Side-chain edits in a nanobody designed against a DUF2325 domain

The starting design is a nanobody that meets its target, a DUF2325 domain-containing protein from Bacillota, through all three binding loops (CDR1 to CDR3). Every structure and binding effect described here is computed, and none is measured.

Target sequence: MSVVIIGGHERMERIYKDTGKKHGCKVKVFTKMQGNLMKRIGNPDYIVTFTDVVSHKLLDMTMKISRKKNIPNLRCHNSSLQALENALMEVKSNAKVNSLKKNQI

Starting nanobody: QVQLVESGGGLVQPGRSLRLSCAASGYGFSSYDLAWYRQAPGKQRELVASILSDGRIDYADSVKGRFTISRDNGKNTVYLQMNSLKPEDTAVYYCNVGINFYWGQGTQVTVSS

Folding the sequences together gives this model.
């Protein structure tokens, strides 16, 4: 399962990535606005966005990308490690439900 | 896991009001972005109103001044107050939590003489 993490503290990027890996996720982290963000984000299964520590520019672009590409985006009110773990549990729960719905067609 | 239950839809005459509710289960509700979408027969689902976790509110141009989105984090509920309803507002209204993350099953709103 691929997850893109948006926002949070730059110095925490390794911890965000390691936490995602602990949950069995392939993780990319973007804490700052970058050129060609649409391409760099690609088509992950999920986006997790920290809203307490994020530039308005990065936040708005990520929301546009998520809506345009129909990528589920769960926004976290704070960027604590516990908040990330809770968000990843929600993502995993959502992925399990979506998998069951596909199999029921 | 979050479950969403919409309520408050119905059949009303033009010019009347309805209040839609969407109750959410799960933890972290105050951290969620919330939105109402609608889908009329033969049309694509469209964003009606959103209220983001940071408090930003947006409306579709077709409903500005008539509809009001609000949230009650104590009740884990998002509301859509729909005033001055028109036949063009006829649609199934869906609650959405997170951006494309959780969807309700929808509630029918019909505005007809």
């Amino acid at each position: 399962m691929s997850v893109v993490i948006i926002g949070g503290h730059e110095r925490m990027e390794r911890i965000y990535k390691d936490t995602g890996k602990k949950h069995g996720c392939k993780v990319k982290v973007f804490t700052k606005m970058q050129g060609n963000l649409m391409k760099r984000i690609g088509n992950p299964d999920y986006i997790v966005t920290f809203t307490d520590v994020v530039s308005h520019k990065l936040l708005d672009m990520t929301m546009k990308i998520s809506r345009k590409k129909n990528i589920p985006n769960l926004r976290c009110h704070n960027s604590s490690l516990q908040a990330l773990e809770n968000a990843l549990m929600e993502v995993k729960s959502n992925a399990k439900v979506n998998s069951l719905k596909k199999n029921q067609i | 896991q979050v479950q969403l239950v919409e309520s408050g839809g119905g059949l009303v005459q033009p010019g009347r009001s309805l209040r839609l509710s969407c109750a959410a289960s799960g933890y972290g509700f105050s951290s969620y972005d919330l939105a109402w979408y609608r889908q009329a027969p033969g049309k694509q689902r469209e964003l009606v109103a959103s209220i983001l976790s940071d408090g930003r509110i947006d409306y579709a141009d077709s409903v500005k001044g008539r509809f009001t989105i609000s949230r009650d984090n104590g009740k884990n509920t998002v509301y859509l107050q729909m005033n001055s309803l028109k036949p063009e507002d006829t649609a199934v209204y869906y609650c959405n939590v997170g951006i494309n993350f959780y969807w309700g099953q929808g509630t029918q709103v019909t505005v007809s003489s």

Numbering runs sequentially along each chain and follows no antibody scheme. In CDR1, Ser31 rests against target His77, and Asp33 forms a salt bridge with target Arg75. In CDR2, Leu52 and Arg56 meet Met63 and Asp60 on a target helix. In CDR3, Ile99 pairs backbone to backbone with target strand residue Asn73, Asn100 and Tyr102 hydrogen-bond to target Ser66 and Glu90, and Phe101 lies among the target's Tyr46, Pro72, Leu74, Glu90, Val91 and Asn94. Each variant edits the best design so far, called the template, and is compared with it.

Relative to the starting design, serine 53 to aspartate in CDR2 makes the nanobody a better predicted binder. The serine only grazes target Arg75, whereas the aspartate forms a salt bridge with it, so a second carboxylate at this positive side chain plausibly explains the gain. This variant becomes the template.

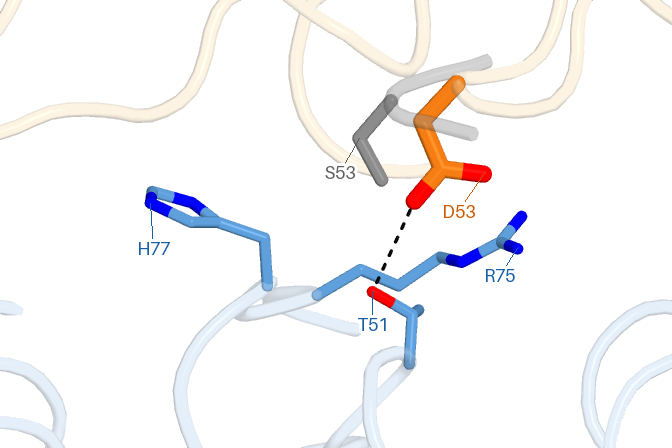
Serine 53 to aspartate near target Thr51, Arg75 and His77, with the old side chain gray, the new one orange and target residues blue. Here and below, any dashes link polar atoms that lie close in one sampled model; a bond that most other predictions lack is treated as absent in the text.

Carrying aspartate 33 to isoleucine in CDR1, with glycine 98 to phenylalanine and tyrosine 102 to arginine in CDR3, the nanobody is predicted to bind far worse. It cannot be placed reliably on the target. Isoleucine cannot keep the salt bridge to target Arg75, phenylalanine adds bulk near target Asn73, and arginine replaces a ring lying against target Glu90. Any of these could be responsible.

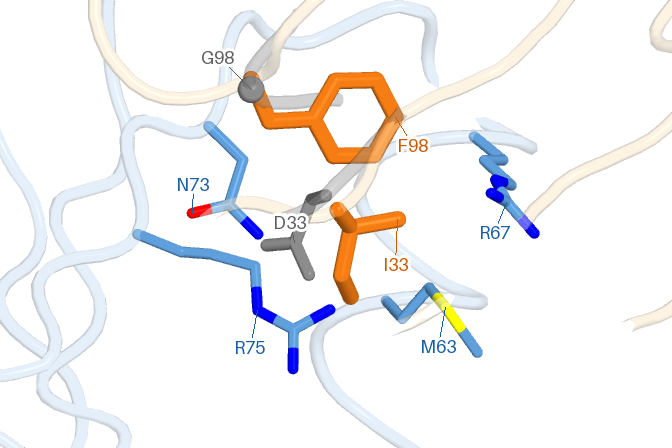
Glycine 98 to phenylalanine and aspartate 33 to isoleucine, overlaid on the template's pose, near target Asn73 and Arg75.

With phenylalanine 29 to tryptophan and aspartate 33 to leucine, both in CDR1, predicted binding worsens. No dependable pose emerges. Leucine removes a charge partner of target Arg75, and tryptophan may be too large where Phe29 meets target Glu90, but the effects cannot be separated.

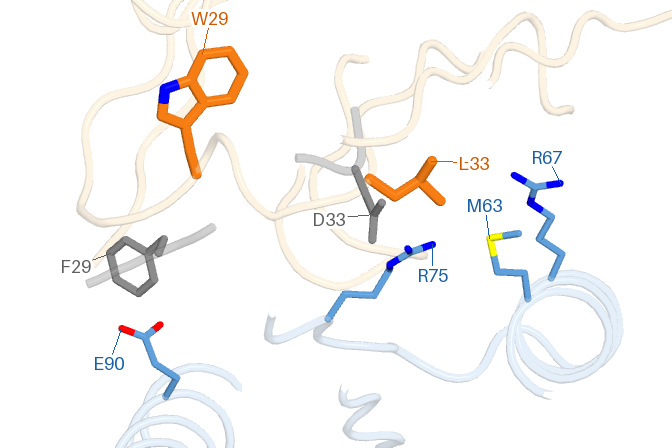
Aspartate 33 to leucine and phenylalanine 29 to tryptophan near target Arg75 and Glu90.

Relative to the template, tyrosine 32 to valine in CDR1 and phenylalanine 101 to proline in CDR3 make a far poorer predicted binder. Its position is uncertain. Tyr32 has no lasting target contact, but Phe101 packs broadly and forms a backbone hydrogen bond with target Asn94. Proline, small and lacking an amide hydrogen, is the likelier cause.

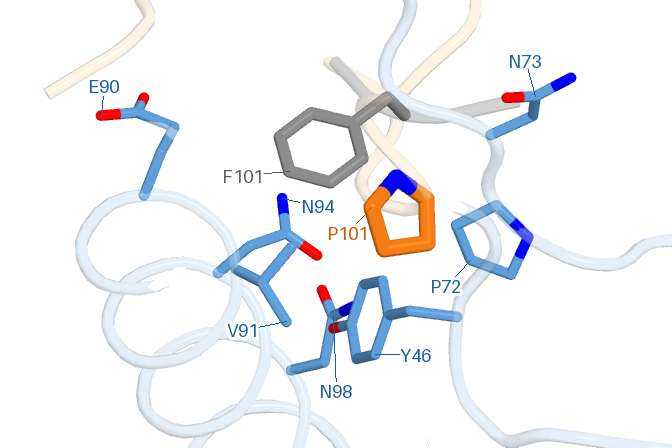
Phenylalanine 101 to proline, overlaid on the template's pose, near target Tyr46, Pro72 and Asn94.

Carrying serine 31 to threonine and leucine 34 to serine in CDR1, the nanobody is expected to bind far better. Ser31 has no persistent contact in the current template, whereas threonine, with its extra methyl group, packs against target Leu74. Position 34 makes no regular contact in either form, and binder Phe101 loses touch with target Pro72. The new packing may help, though neither edit is tested alone. Both enter the template.

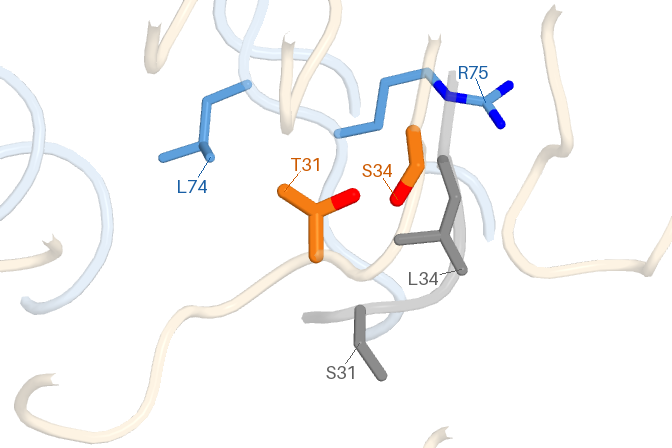
Serine 31 to threonine and leucine 34 to serine near target Leu74 and Arg75.

With phenylalanine 101 to leucine alone, predicted binding worsens. Leucine retains the packing against target Tyr46, Leu74 and Asn94 and the backbone hydrogen bond, but no longer reaches target Glu90 or Val91. The smaller side chain appears to fill this site less completely, and the template is unchanged.

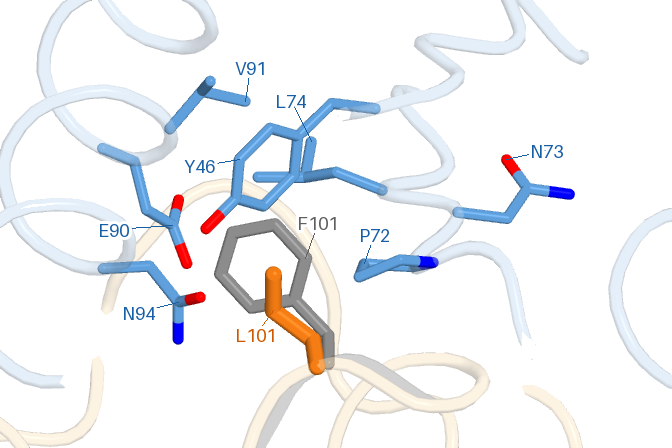
Phenylalanine 101 to leucine among target Tyr46, Leu74, Glu90, Val91 and Asn94.

Relative to the template, leucine 52 to isoleucine in CDR2 and isoleucine 99 to glutamine in CDR3 make a far poorer predicted binder. Ile52, branching closer to the backbone, loses the contact with target Met63. Gln99 keeps the backbone pairing and adds a hydrogen bond to target Asn73, but gives up packing against target Arg67 and Arg75. The polar gain apparently fails to repay the lost packing.

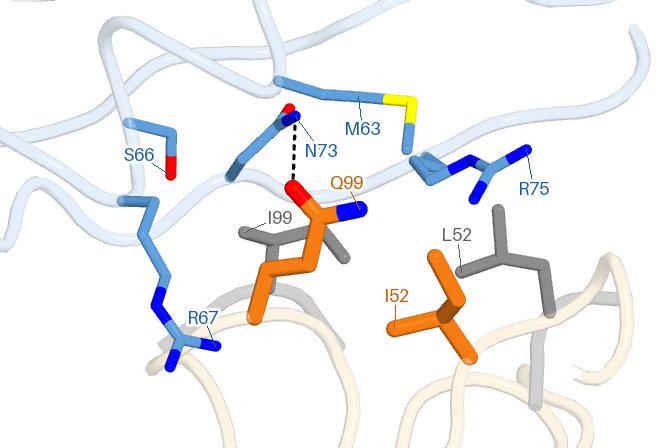
Isoleucine 99 to glutamine and leucine 52 to isoleucine near target Met63, Arg67 and Asn73.

Carrying glycine 28 to asparagine and tyrosine 32 to tryptophan in CDR1, together with phenylalanine 101 to leucine, the nanobody is predicted to bind better. Neither CDR1 position holds a target contact before or after, and Leu101 trades target Glu90 and Val91 for Pro72. Nearby, binder Phe29 gains packing against target Leu74 and Glu90, and binder Thr31 gains a hydrogen bond to the backbone of target Arg75. Since Leu101 alone is unfavorable, the CDR1 edits may help indirectly by reshaping their loop. All three enter the template.

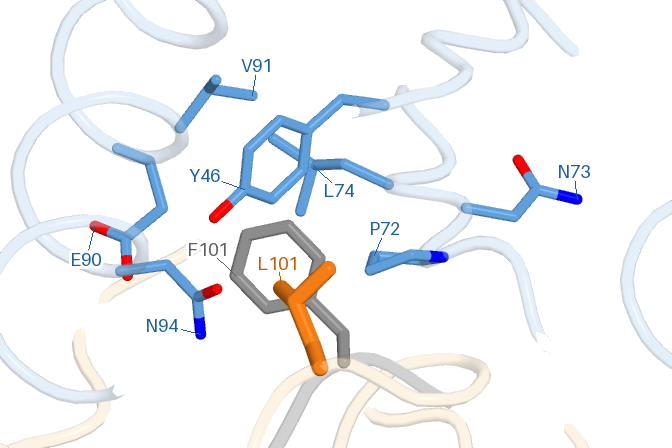
Phenylalanine 101 to leucine near target Tyr46, Pro72, Leu74 and Asn94.

With aspartate 33 to tryptophan in CDR1 and isoleucine 99 to valine in CDR3, predicted binding worsens sharply. Trp33 spreads across target Thr49, Leu59, Met63, Asn73 and Arg75, and Val99 keeps the backbone pairing while adding target Ser66 and Arg67. However, the salt bridge from position 33 disappears, although binder Asp53 picks one up, and binder Thr31 loses its hold on target Arg75. The added bulk may displace CDR1.

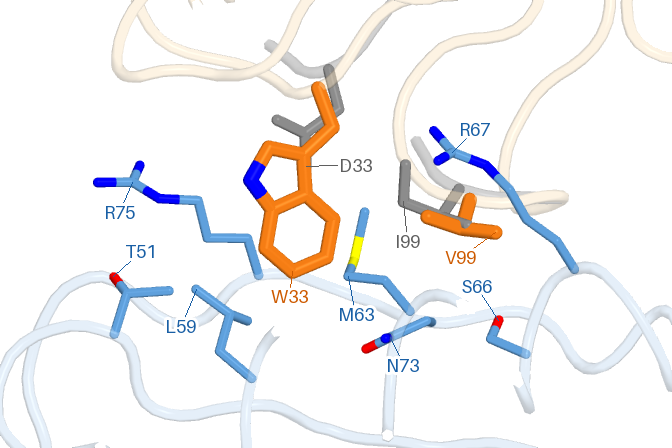
Isoleucine 99 to valine and aspartate 33 to tryptophan near target Leu59, Met63 and Arg75.

Relative to the template, leucine 52 to glutamine in CDR2 makes a far poorer predicted binder. Glutamine leaves target Met63 and only brushes Arg67. Binder Thr31 also loses target Arg75, and framework Leu47 loses target Arg67. This single edit suggests that nonpolar packing against the methionine helps seat the wider interface.

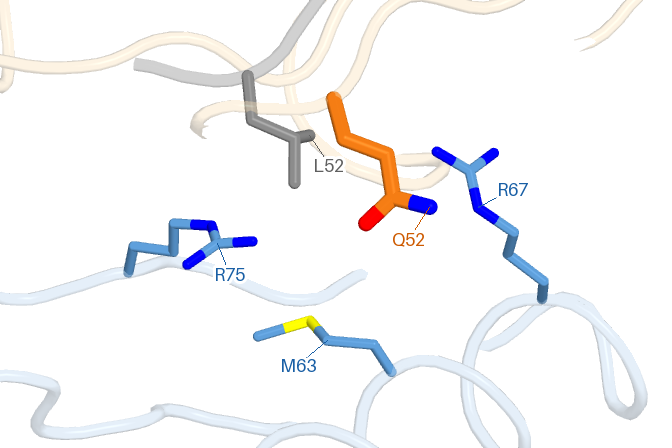
Leucine 52 to glutamine near target Met63, Arg67 and Arg75.

Carrying threonine 31 to tyrosine in CDR1 and asparagine 100 to lysine in CDR3, the nanobody is expected to bind far worse. Its placement is unresolved. Thr31 fits against target Arg75, Cys76 and His77, while Asn100 hydrogen-bonds to the backbone of target Ser66 and Ile71. Both replacements may be too long for these close fits.

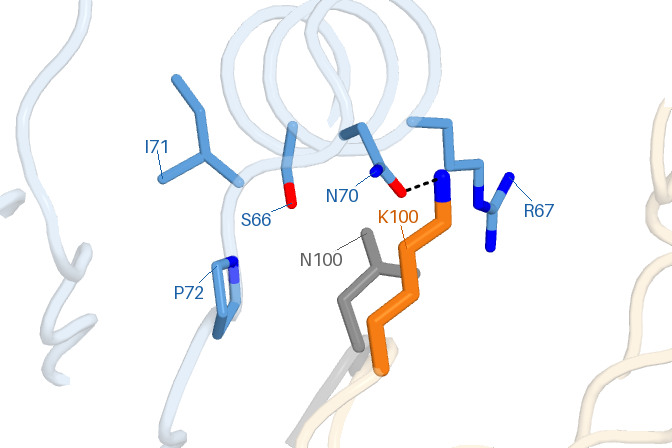
Asparagine 100 to lysine near target Ser66, Asn70 and Ile71.

With phenylalanine 29 to histidine in CDR1 and isoleucine 99 to histidine in CDR3, predicted binding worsens greatly. No trustworthy pose is found. In the template, Phe29 covers target Leu74, Cys76, Ala87 and Glu90, and Ile99 lies against target Met63 and Asn73. Polar rings probably suit these packing roles poorly.

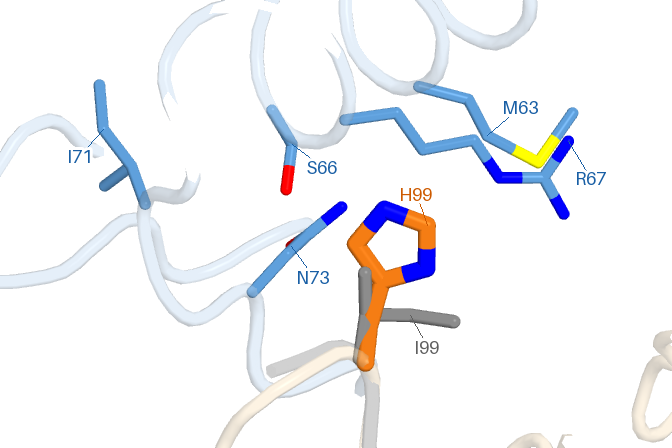
Isoleucine 99 to histidine near target Met63 and Asn73.

Relative to the template, leucine 52 to glutamine in CDR2, with asparagine 100 to isoleucine and leucine 101 to phenylalanine in CDR3, makes a far poorer predicted binder. The complex is poorly defined. Gln52 is already damaging alone, and isoleucine lacks the amide with which Asn100 can bond to the target backbone. The result therefore says little about restoring Phe101.

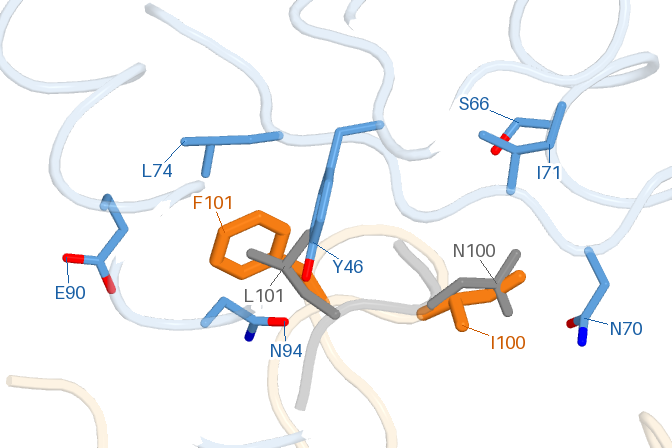
Leucine 101 to phenylalanine and asparagine 100 to isoleucine near target Tyr46, Ser66, Ile71 and Asn94.

Carrying tyrosine 27 to arginine in CDR1, serine 50 to glutamate in CDR2 and tyrosine 102 to glutamine in CDR3, the nanobody is predicted to bind far worse. It has no reliable placement. Tyr27 and Ser50 are marginal contacts, whereas Tyr102 hydrogen-bonds to target Glu90 and lies against it and Asn94. Losing that ring may matter, as may the two new charges.

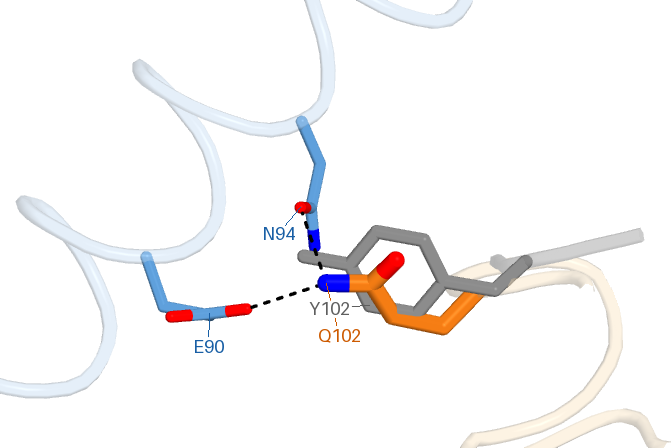
Tyrosine 102 to glutamine near target Glu90 and Asn94.

With tyrosine 27 to glutamine and serine 30 to alanine in CDR1, and isoleucine 99 to leucine in CDR3, predicted binding worsens sharply. Leu99 reproduces the isoleucine's contacts, and positions 27 and 30 lose only faint ones, which hardly explains the drop. Binder Phe29 and Thr31, however, release target Leu74 and Arg75 respectively, suggesting a shift in CDR1.

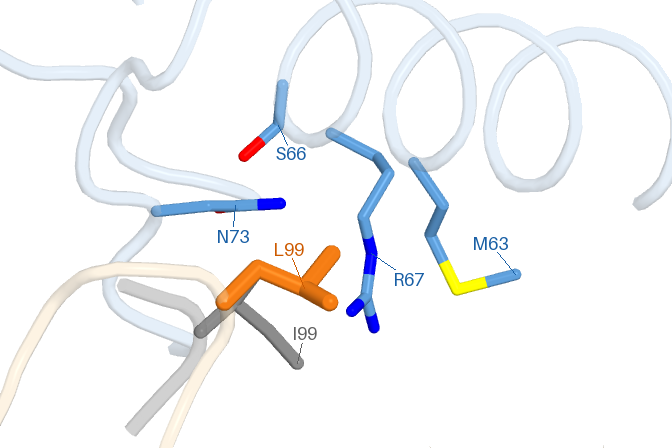
Isoleucine 99 to leucine near target Met63 and Asn73.

Relative to the template, aspartate 33 to phenylalanine, arginine 56 to proline and asparagine 100 to threonine, one in each loop, make a far poorer predicted binder. Its pose is uncertain. The edits remove the charges that pair with target Arg75 and Asp60 and shorten the side chain reaching the backbone of target Ser66 and Ile71, so no single cause can be assigned.

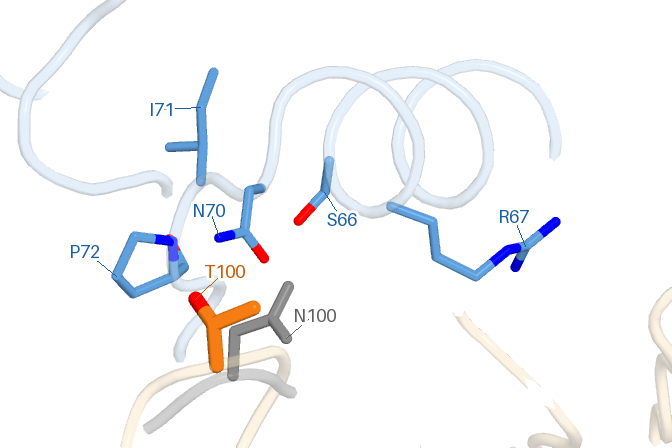
Asparagine 100 to threonine near target Ser66, Asn70 and Ile71.

Carrying tyrosine 27 to glycine in CDR1, serine 50 to threonine in CDR2 and asparagine 100 to proline in CDR3, the nanobody is expected to bind far worse. No convincing pose results. Proline cannot donate Asn100's hydrogen bonds and may distort the neighboring backbone pairing, while glycine may loosen CDR1. Ser50 only skims target Arg67, and threonine's part is unclear.

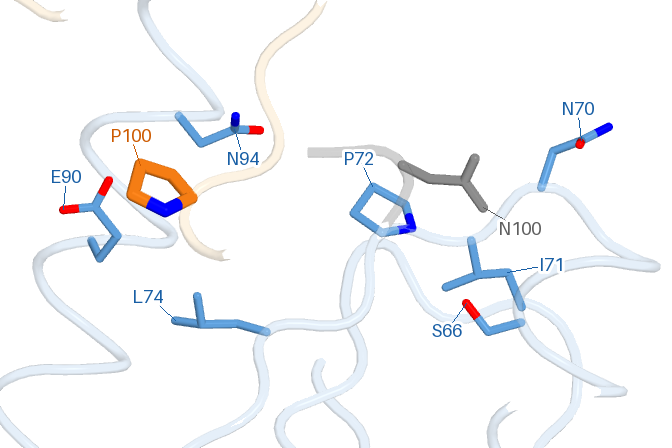
Asparagine 100 to proline, overlaid on the template's pose, near target Ser66, Ile71 and Pro72.

The best design overall carries Asn28, Thr31, Trp32, Ser34, Asp53 and Leu101. It is predicted to bind far better than the starting design, with a confidently modelled interface in which Asp53 now hydrogen-bonds to target His77.

Final nanobody: QVQLVESGGGLVQPGRSLRLSCAASGYNFSTWDSAWYRQAPGKQRELVASILDDGRIDYADSVKGRFTISRDNGKNTVYLQMNSLKPEDTAVYYCNVGINLYWGQGTQVTVSS

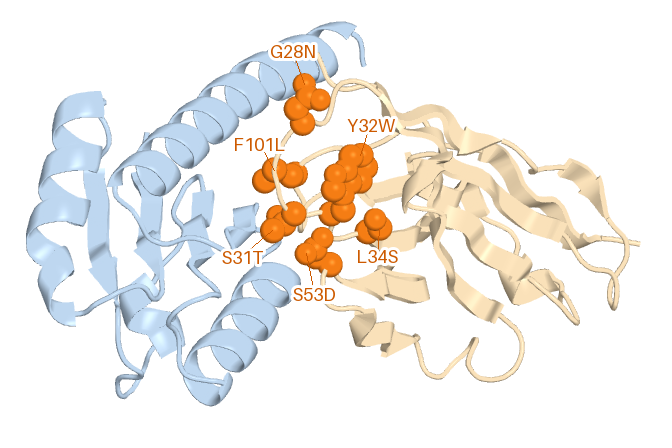
The final complex, with the target pale blue, the nanobody pale orange and side chains that differ from the start as orange spheres.

The predictions favor a binder that follows the target strand from Asn73 to Cys76 and grips the helices beside it. On the nanobody, this means nonpolar packing from Phe29, Leu52 and Ile99, a compact threonine at 31, and leucine or phenylalanine at 101, with phenylalanine preferred in the only direct comparison. The favored polar partners are aspartates at 33 and 53 near target Arg75 and His77, Arg56 opposite target Asp60, Asn100 against the target backbone and Tyr102 at target Glu90.

The predictions disfavor hydrophobic replacements for Asp33, polar residues at 52 or 99, replacement of Asn100, and proline in the contacting stretch of CDR3. Of these, only glutamine at 52 is tested alone, so the rest are inferences from combined edits. Even conservative or peripheral edits deserve caution, since predicted binding often falls when CDR1 loses its hold on the target strand.